# Binding an exposed strand of a Corynebacterium polyketide cyclase

An exposed β-strand offers backbone hydrogen bonds to almost any strand that lines up beside it, so a binder must get its specificity from side chains. On this polyketide cyclase from Corynebacterium, those side chains face mixed chemistry: nonpolar patches that favor burial lie close to glutamates that need water or a polar partner.

Target sequence: MSPSSAPPPDQKIYEIARDLPRLPAWASGLASGTLSLIDANSLHLESPMGLVHTEFTPINTYGILDHVVTLPDGTKVLNPFRVIPHDTGSELIFTVRPNENFEEDCQAVAADLERLVALAEK

Starting minibinder sequence: MSKKSKTKYRTARVYAYEYDKDDEDKDLGLVILKIIVARDTSLEQVLRRALERLGLSLDDVLEVEIYPDKIKARVRNKKGNLILLVPFFEKER

The predicted pose of the binder on its target:
């Protein structure tokens, strides 16, 4: 299939993003560690900075990819993330929360979303 | 750089920065929207779509700055917080 002349559908973007084993392929924060799936909705990342747990909203048809990240110190961060269907294309919505690395996180998320869409365009 | 024939679609990005209503120097976060649109879509139409995501319309916009490659729009959301919306088209490959 060669969909380069058509926009990737929201369903394809969702399927790639929700395929938890593929996260390291586009989500830069997960590329530097060892990923362990815990169940259908959750994973651990073992990184130089410690153990991080991520729990996703269950698989759904609404394009909801919201997930809660639990940091090594026990702090929980909600990351709202949605892929919205449109008549002519798709919309990705990601909310970056303020933190001590906010500017770097914003840049990383923007780059991650570019890689995600690029995967969906293949 | 190139004037080659382009695809029927292109990608708009909207940065939506939120600032606290009581302390507008306090960042509350950034929403990043990536929207794949028809090539003839204007940035005004992209702005309208982003505002609709926030439950708002062009009528709610307090201030607009229009540049050749982006728009900067200021709006207050339903919580009273200031939102700075920055739609632009991503560079094409």

All structures and outcomes here are computed rather than measured, so read every effect on binding as a prediction.

In the starting model, the binder's second strand pairs with the target, with the backbones of binder Leu30, Ile32, Lys34 and Ile36 hydrogen-bonded to target Val96, Phe94, Leu92 and Ser90, respectively. Each variant makes one or more swaps in the current lead, meaning the best design so far, and is compared with it.

## The paired strand and its surroundings

Binder Leu33, in the second strand, rests against target Ile93. What does Leu33His do?

Prediction: The variant outperforms the starting design in silico by a wide margin and becomes the current lead. His33 keeps the Ile93 contact and adds a hydrogen bond to target Glu91. In the binder's helix, Arg49 gains a hydrogen bond to target His86, while Arg53 loses contact with Ile93. Histidine probably suits this spot because its ring can cover a nonpolar side chain while donating a hydrogen bond to the neighboring carboxylate.

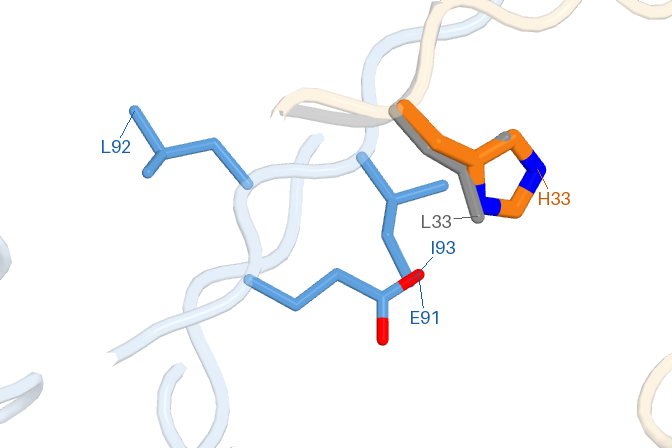
Leu33His, with the old side chain in gray, the new one in orange, and target Glu91, Leu92 and Ile93 in blue. Each close-up shows one of several predicted models, with close polar atoms joined by dashes; a bond that most other predictions lack is treated as absent in the text.

Binder Arg13, in the first strand, forms a salt bridge with target Glu114, and binder Asp27, in a loop, grazes target Pro98 and Phe102. How do Arg13Tyr and Asp27Trp fare together?

Prediction: They underperform heavily in silico, and the binder cannot be placed reliably on the target. Tyrosine lacks the charge for the salt bridge, which is one plausible cost, but its effect cannot be separated from that of the bulky tryptophan.

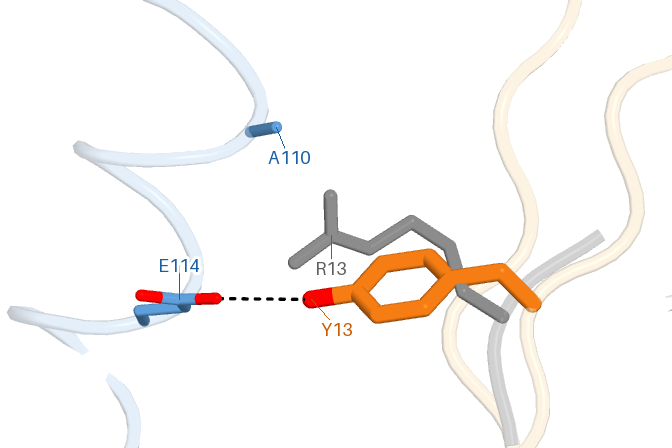
Arg13Tyr beside target Ala110 and Glu114.

Besides pairing through their backbones, binder Lys34 lies against target Leu113 and Val117, and binder Ile36 against target Pro7 and Pro8. What follows from Lys34Ile with Ile36Val?

Prediction: This variant probably underperforms the current lead in silico. The binder adopts a different pose, with Ile34 only brushing target Ile93, Phe94 and Thr95, and Val36 meeting Glu91 and Ile93. Neither position keeps its backbone hydrogen bond, which suggests that one or both of the original side chains help align the strand.

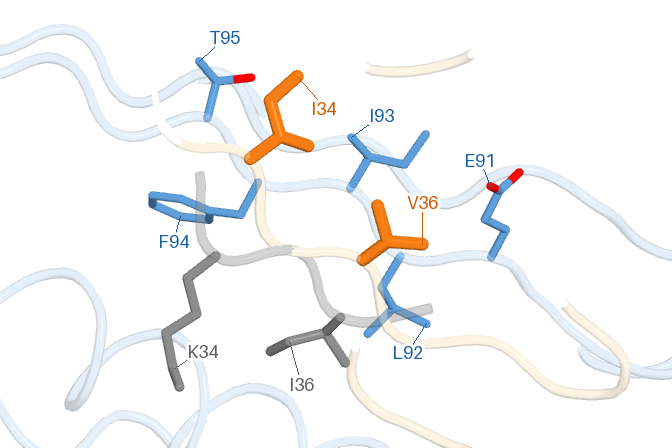
Lys34Ile and Ile36Val near target Glu91 through Thr95, with the old binder laid onto the new pose.

Starting again from binder Lys34 on the target helix and Ile36 on the target prolines, what do Lys34Ala and Ile36Phe do?

Prediction: In silico, the pair underperforms by a large margin. The pose changes, leaving Ala34 in faint contact with target Phe94 and Thr95 and putting Phe36 against Glu91 and Ile93. Alanine may be too short to reach the helix, or phenylalanine too large for its site.

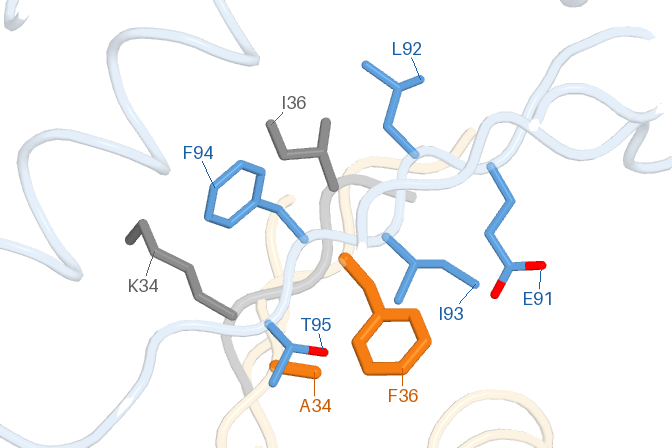
Lys34Ala and Ile36Phe near target Glu91 through Thr95, with the old binder superimposed on the new pose.

Binder Ile35, between those strand positions, contacts target His86 and Glu91. How does Ile35Lys compare?

Prediction: It strongly underperforms in silico, with no dependable bound arrangement. Lysine might seem a natural partner for Glu91, but a nearby opposite charge does not guarantee a salt bridge. Isoleucine's branched, strand-favoring shape and nonpolar surface may matter more.

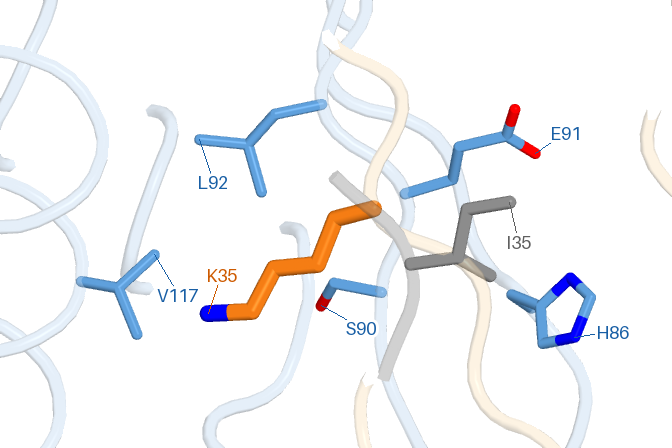
Ile35Lys laid onto the earlier pose, near target His86, Ser90, Glu91 and Leu92.

Binder Ala38, at the end of the second strand, has no consistent contact with the target. What is the effect of Ala38Pro?

Prediction: The variant roughly ties with the current lead in silico, and the lead is unchanged. Pro38 also makes no consistent contact here, and the backbone appears to tolerate its rigid ring.

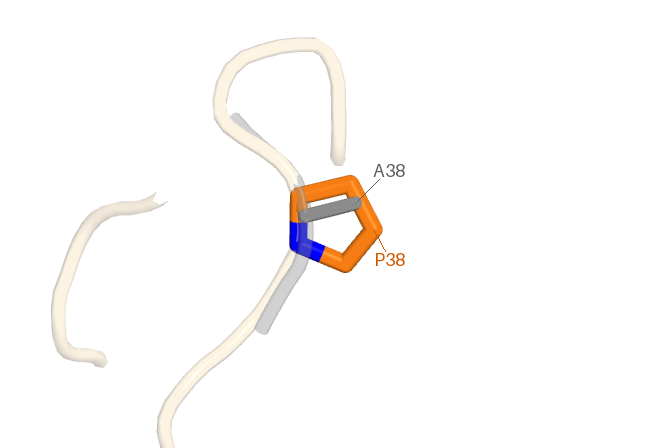
Ala38Pro, with no target residue close enough to be drawn.

## Contacts on and beside the strand

Binder Thr7, in a loop, lightly touches target Ser5, while binder Leu28, at the start of the second strand, just reaches target Pro98. What happens with Thr7Tyr and Leu28Trp?

Prediction: The variant underperforms severely in silico, and its position on the target is uncertain. Large aromatic rings may be hard to accommodate at these edges, but the slight original contacts do not explain the loss or show which swap causes it.

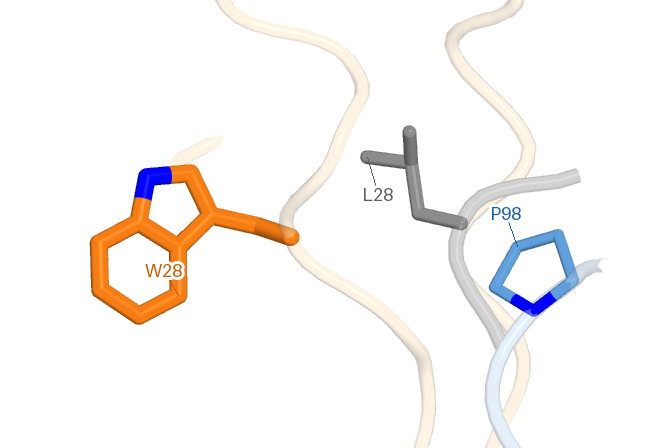
Leu28Trp laid onto the earlier pose, beside target Pro98.

Binder Arg13 forms a salt bridge with target Glu114, as binder Arg53 does from the helix with target Glu91. How does Arg13Lys combined with Arg53Ile perform?

Prediction: This combination greatly underperforms in silico and yields no trustworthy complex. Lysine keeps the positive charge but has a different reach and hydrogen-bonding geometry, whereas isoleucine removes the charge altogether. Either swap could contribute.

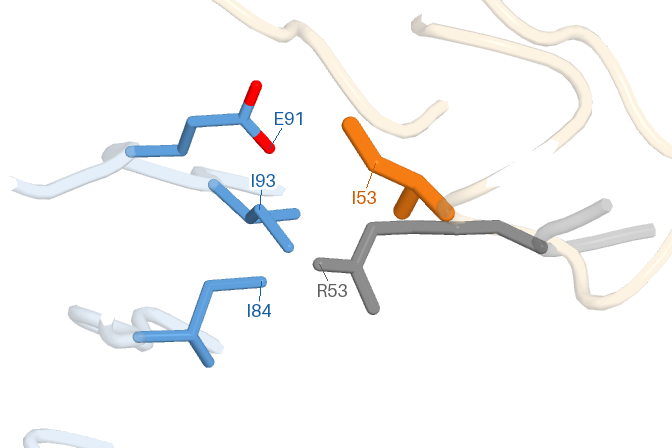
Arg53Ile with target Ile84, Glu91 and Ile93.

Binder Lys34 pairs with target Leu92 and leans on Leu113 and Val117, while binder Val61, in a loop, has no lasting target contact. What about Lys34Ile with Val61Leu?

Prediction: The variant underperforms sharply in silico. Leu61 stays out of the interface, and in an altered pose Ile34 merely skims target Ile93, Phe94 and Thr95. Every variant replacing Lys34 shifts the pose, suggesting that its long hydrocarbon stem helps seat the binder, although each also carries another swap.

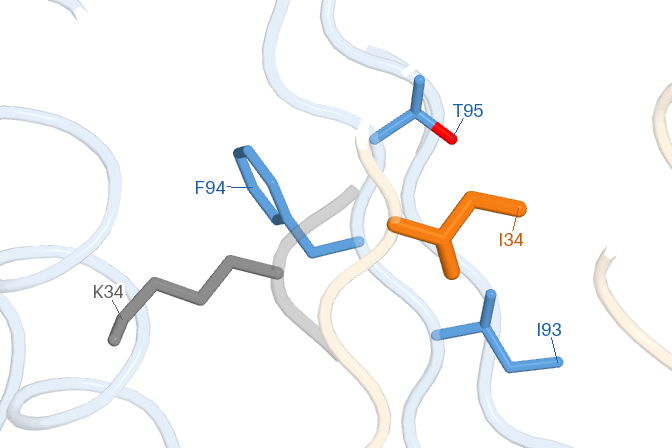
Lys34Ile near target Ile93, Phe94 and Thr95, with the old binder laid onto the new pose.

Binder Leu28 has a glancing contact with target Pro98, and binder His33 hydrogen-bonds to target Glu91 while covering Ile93. Where do Leu28Ile and His33Tyr leave the design?

Prediction: It underperforms the current lead by a long way in silico, with no convincing placement. Tyrosine's hydroxyl lies farther from the backbone than histidine's nitrogens and may miss Glu91, though Leu28Ile could share the responsibility.

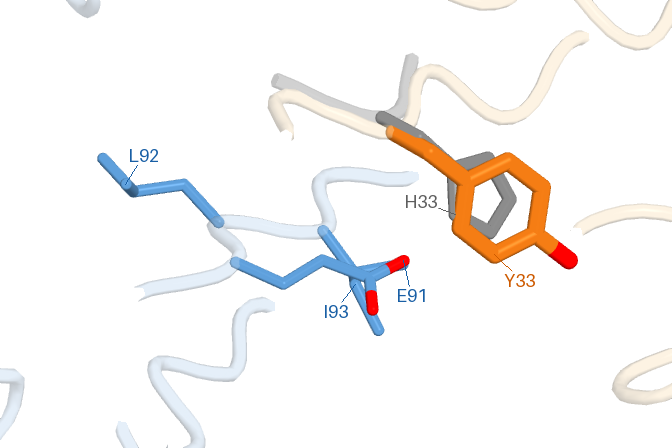
His33Tyr laid onto the earlier pose, with target Glu91, Leu92 and Ile93.

## The rim near the target's N-terminal loop

Binder Thr7 makes only marginal contact with target Ser5. What does Thr7Arg do?

Prediction: This swap underperforms markedly in silico, and the model gives no reliable binding mode. The small contact made by threonine does not account for so large a drop.

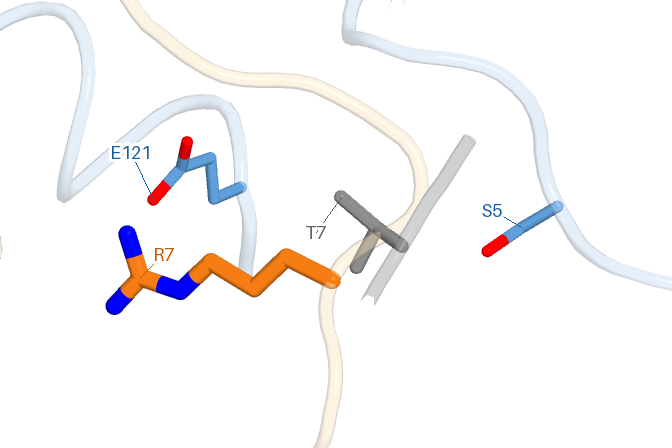
Thr7Arg with target Ser5 and Glu121.

At the same binder position beside target Ser5, how does Thr7Asn, another small polar residue, compare?

Prediction: It also underperforms by a wide margin in silico. Asn7 grazes Ser5 much as threonine does, and binder Arg53 gains a contact with target Ile84. These contacts leave the result unexplained.

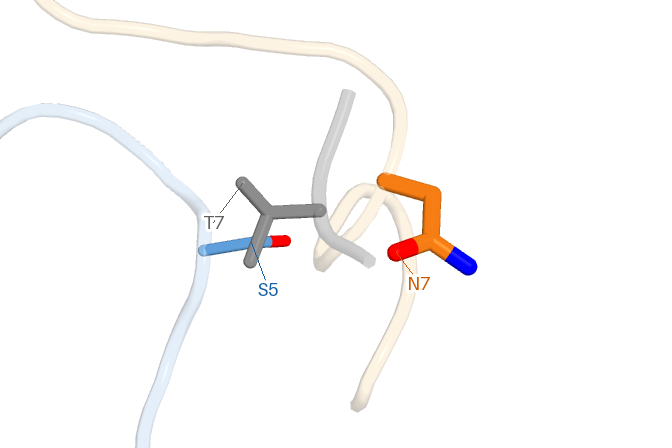
Thr7Asn beside target Ser5.

With binder Thr7 brushing target Ser5 and binder Ala38 lacking a steady partner, what happens when Thr7Arg and Ala38Pro are combined?

Prediction: Together they outperform the current lead in silico, and both are carried forward alongside His33. Arg7 forms a salt bridge with target Glu121, Pro38 sits against target Thr88, and binder Ile36 gains a backbone hydrogen bond to target His86. Alone, Thr7Arg is very costly and Ala38Pro is neutral, so the benefit belongs to the combination. Proline may restrain the strand's end in a shape that lets the other contacts form.

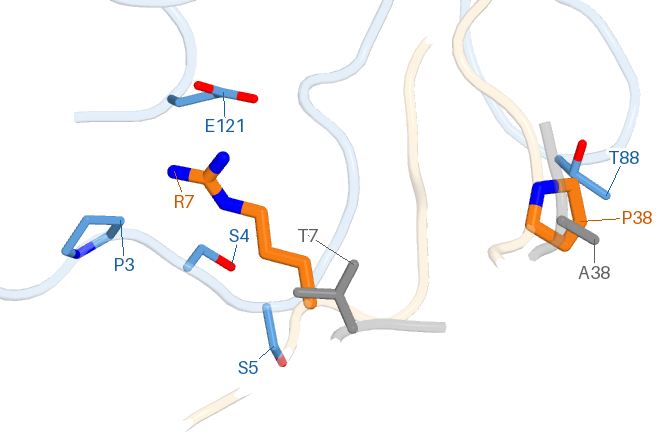
Thr7Arg and Ala38Pro with target Pro3, Ser4, Ser5, Thr88 and Glu121.

## The flanks of the interface

Binder Asp27, in the loop before the second strand, only just meets target Pro98 in the current lead. What is the effect of Asp27Leu?

Prediction: The variant outperforms in silico and takes over as the current lead. Leu27 nestles against Phe102 on the target helix. A nonpolar side chain likely covers this aromatic ring more favorably than a carboxylate, which is costly to take out of water.

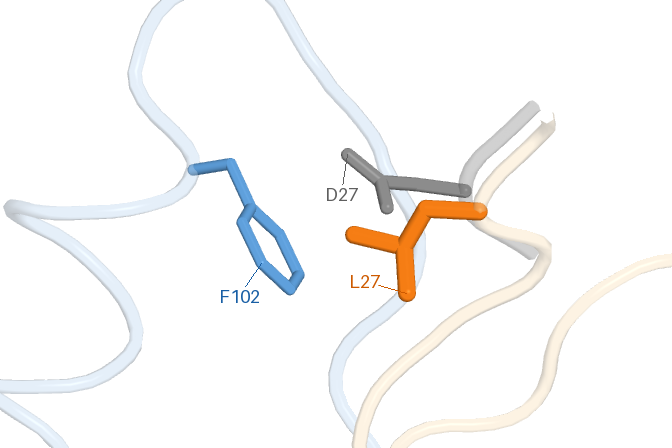
Asp27Leu beside target Phe102.

Binder Tyr9, in the first strand, lies along target Ser5, Ala6, Pro7 and Pro8, and both touches and hydrogen-bonds to Glu121. How does Tyr9Glu fare?

Prediction: It underperforms in silico. Glu9 holds no steady contact, and the binder also loses the hydrogen bond from Ile36 to target His86 and the contact of Pro38 with target Thr88. Binder Arg53 does gain packing against target Glu91. Removing the ring probably loosens this end of the interface, and Glu121 may repel the new negative charge.

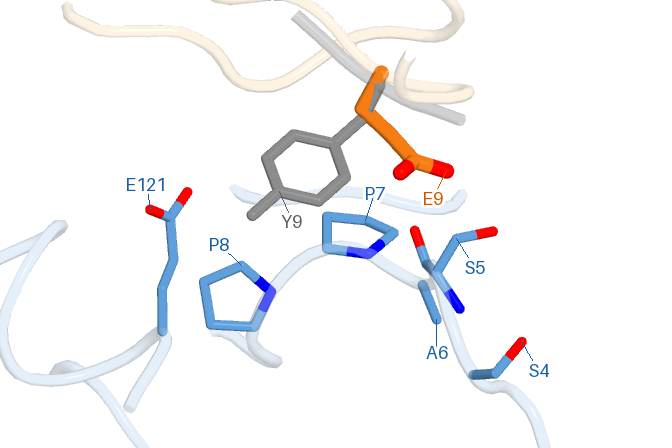
Tyr9Glu with target Ser4 through Pro8 and Glu121.

Binder Leu27 reaches from its loop to target Phe102. What does Leu27Pro do?

Prediction: Proline underperforms leucine in silico, so Leu27 stays. Pro27 loses Phe102 and only grazes target Pro98, much like the earlier aspartate. Nonpolar character alone seems insufficient without the reach to meet the ring.

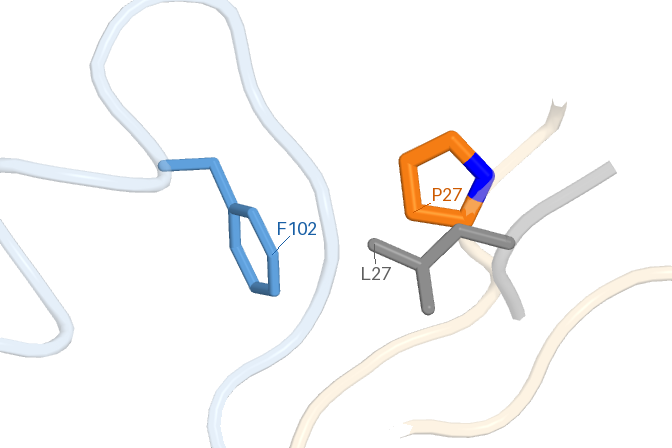
Leu27Pro beside target Phe102.

From the binder's helix, Arg53 rests on target Ile84 and forms a salt bridge with Glu91. What follows from Arg53Gly?

Prediction: In silico, this variant underperforms the current lead. Gly53 has no side chain to maintain either interaction, which likely explains the decline. Glycine's flexibility may also destabilize the helix.

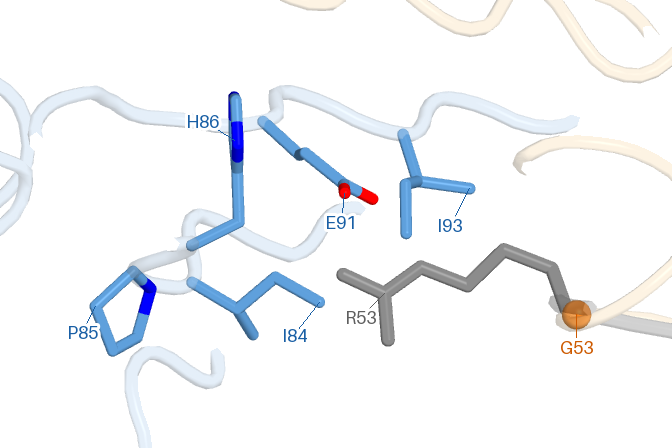
Arg53Gly with target Ile84, Pro85, His86, Glu91 and Ile93.

## The whole interface

The best design overall carries Thr7Arg, Asp27Leu, Leu33His and Ala38Pro, and it far outperforms the starting design in silico, with a confidently predicted interface.

Final sequence: MSKKSKRKYRTARVYAYEYDKDDEDKLLGLVIHKIIVPRDTSLEQVLRRALERLGLSLDDVLEVEIYPDKIKARVRNKKGNLILLVPFFEKER

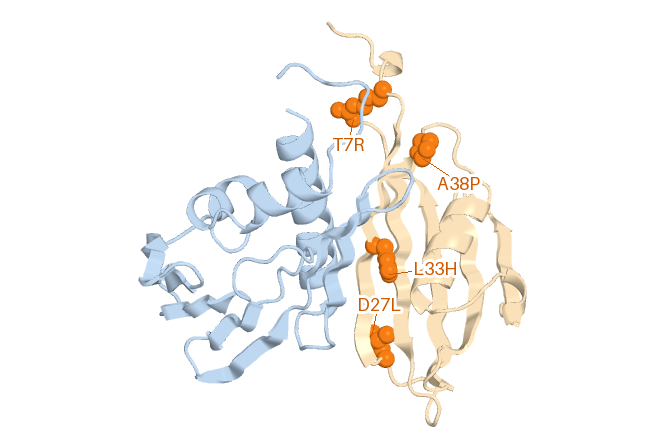
The final complex, with the target in pale blue, the binder in pale orange, and side chains that differ from the start as orange spheres.

The predictions favor a binder strand paired with the target through positions 30, 32, 34 and 36. On one face, binder Leu30 and Ile32 meet the target helix around Phe102, Cys106 and Val109, although no variant tests them. The long side chain of Lys34 covers target Leu113 and Val117, and Ile36 meets target Pro8. On the other face, the models favor a compact hydrogen-bonding ring at 33, a branched nonpolar residue at 35 and arginine at 53, all gathered around target Glu91.

At the flanks, the predicted preferences are a nonpolar side chain at 27 long enough to reach target Phe102, tyrosine at 9 against the target's N-terminal loop and Glu121, and arginine at 7 only when accompanied by proline at 38.

The same predictions argue against lysine at 35, glutamate at 9, proline at 27, glycine at 53 and asparagine at 7. Replacing Arg13 or Lys34, or adding bulky aromatics along the paired strand and its edges, also looks unfavorable, though that evidence comes only from combined swaps.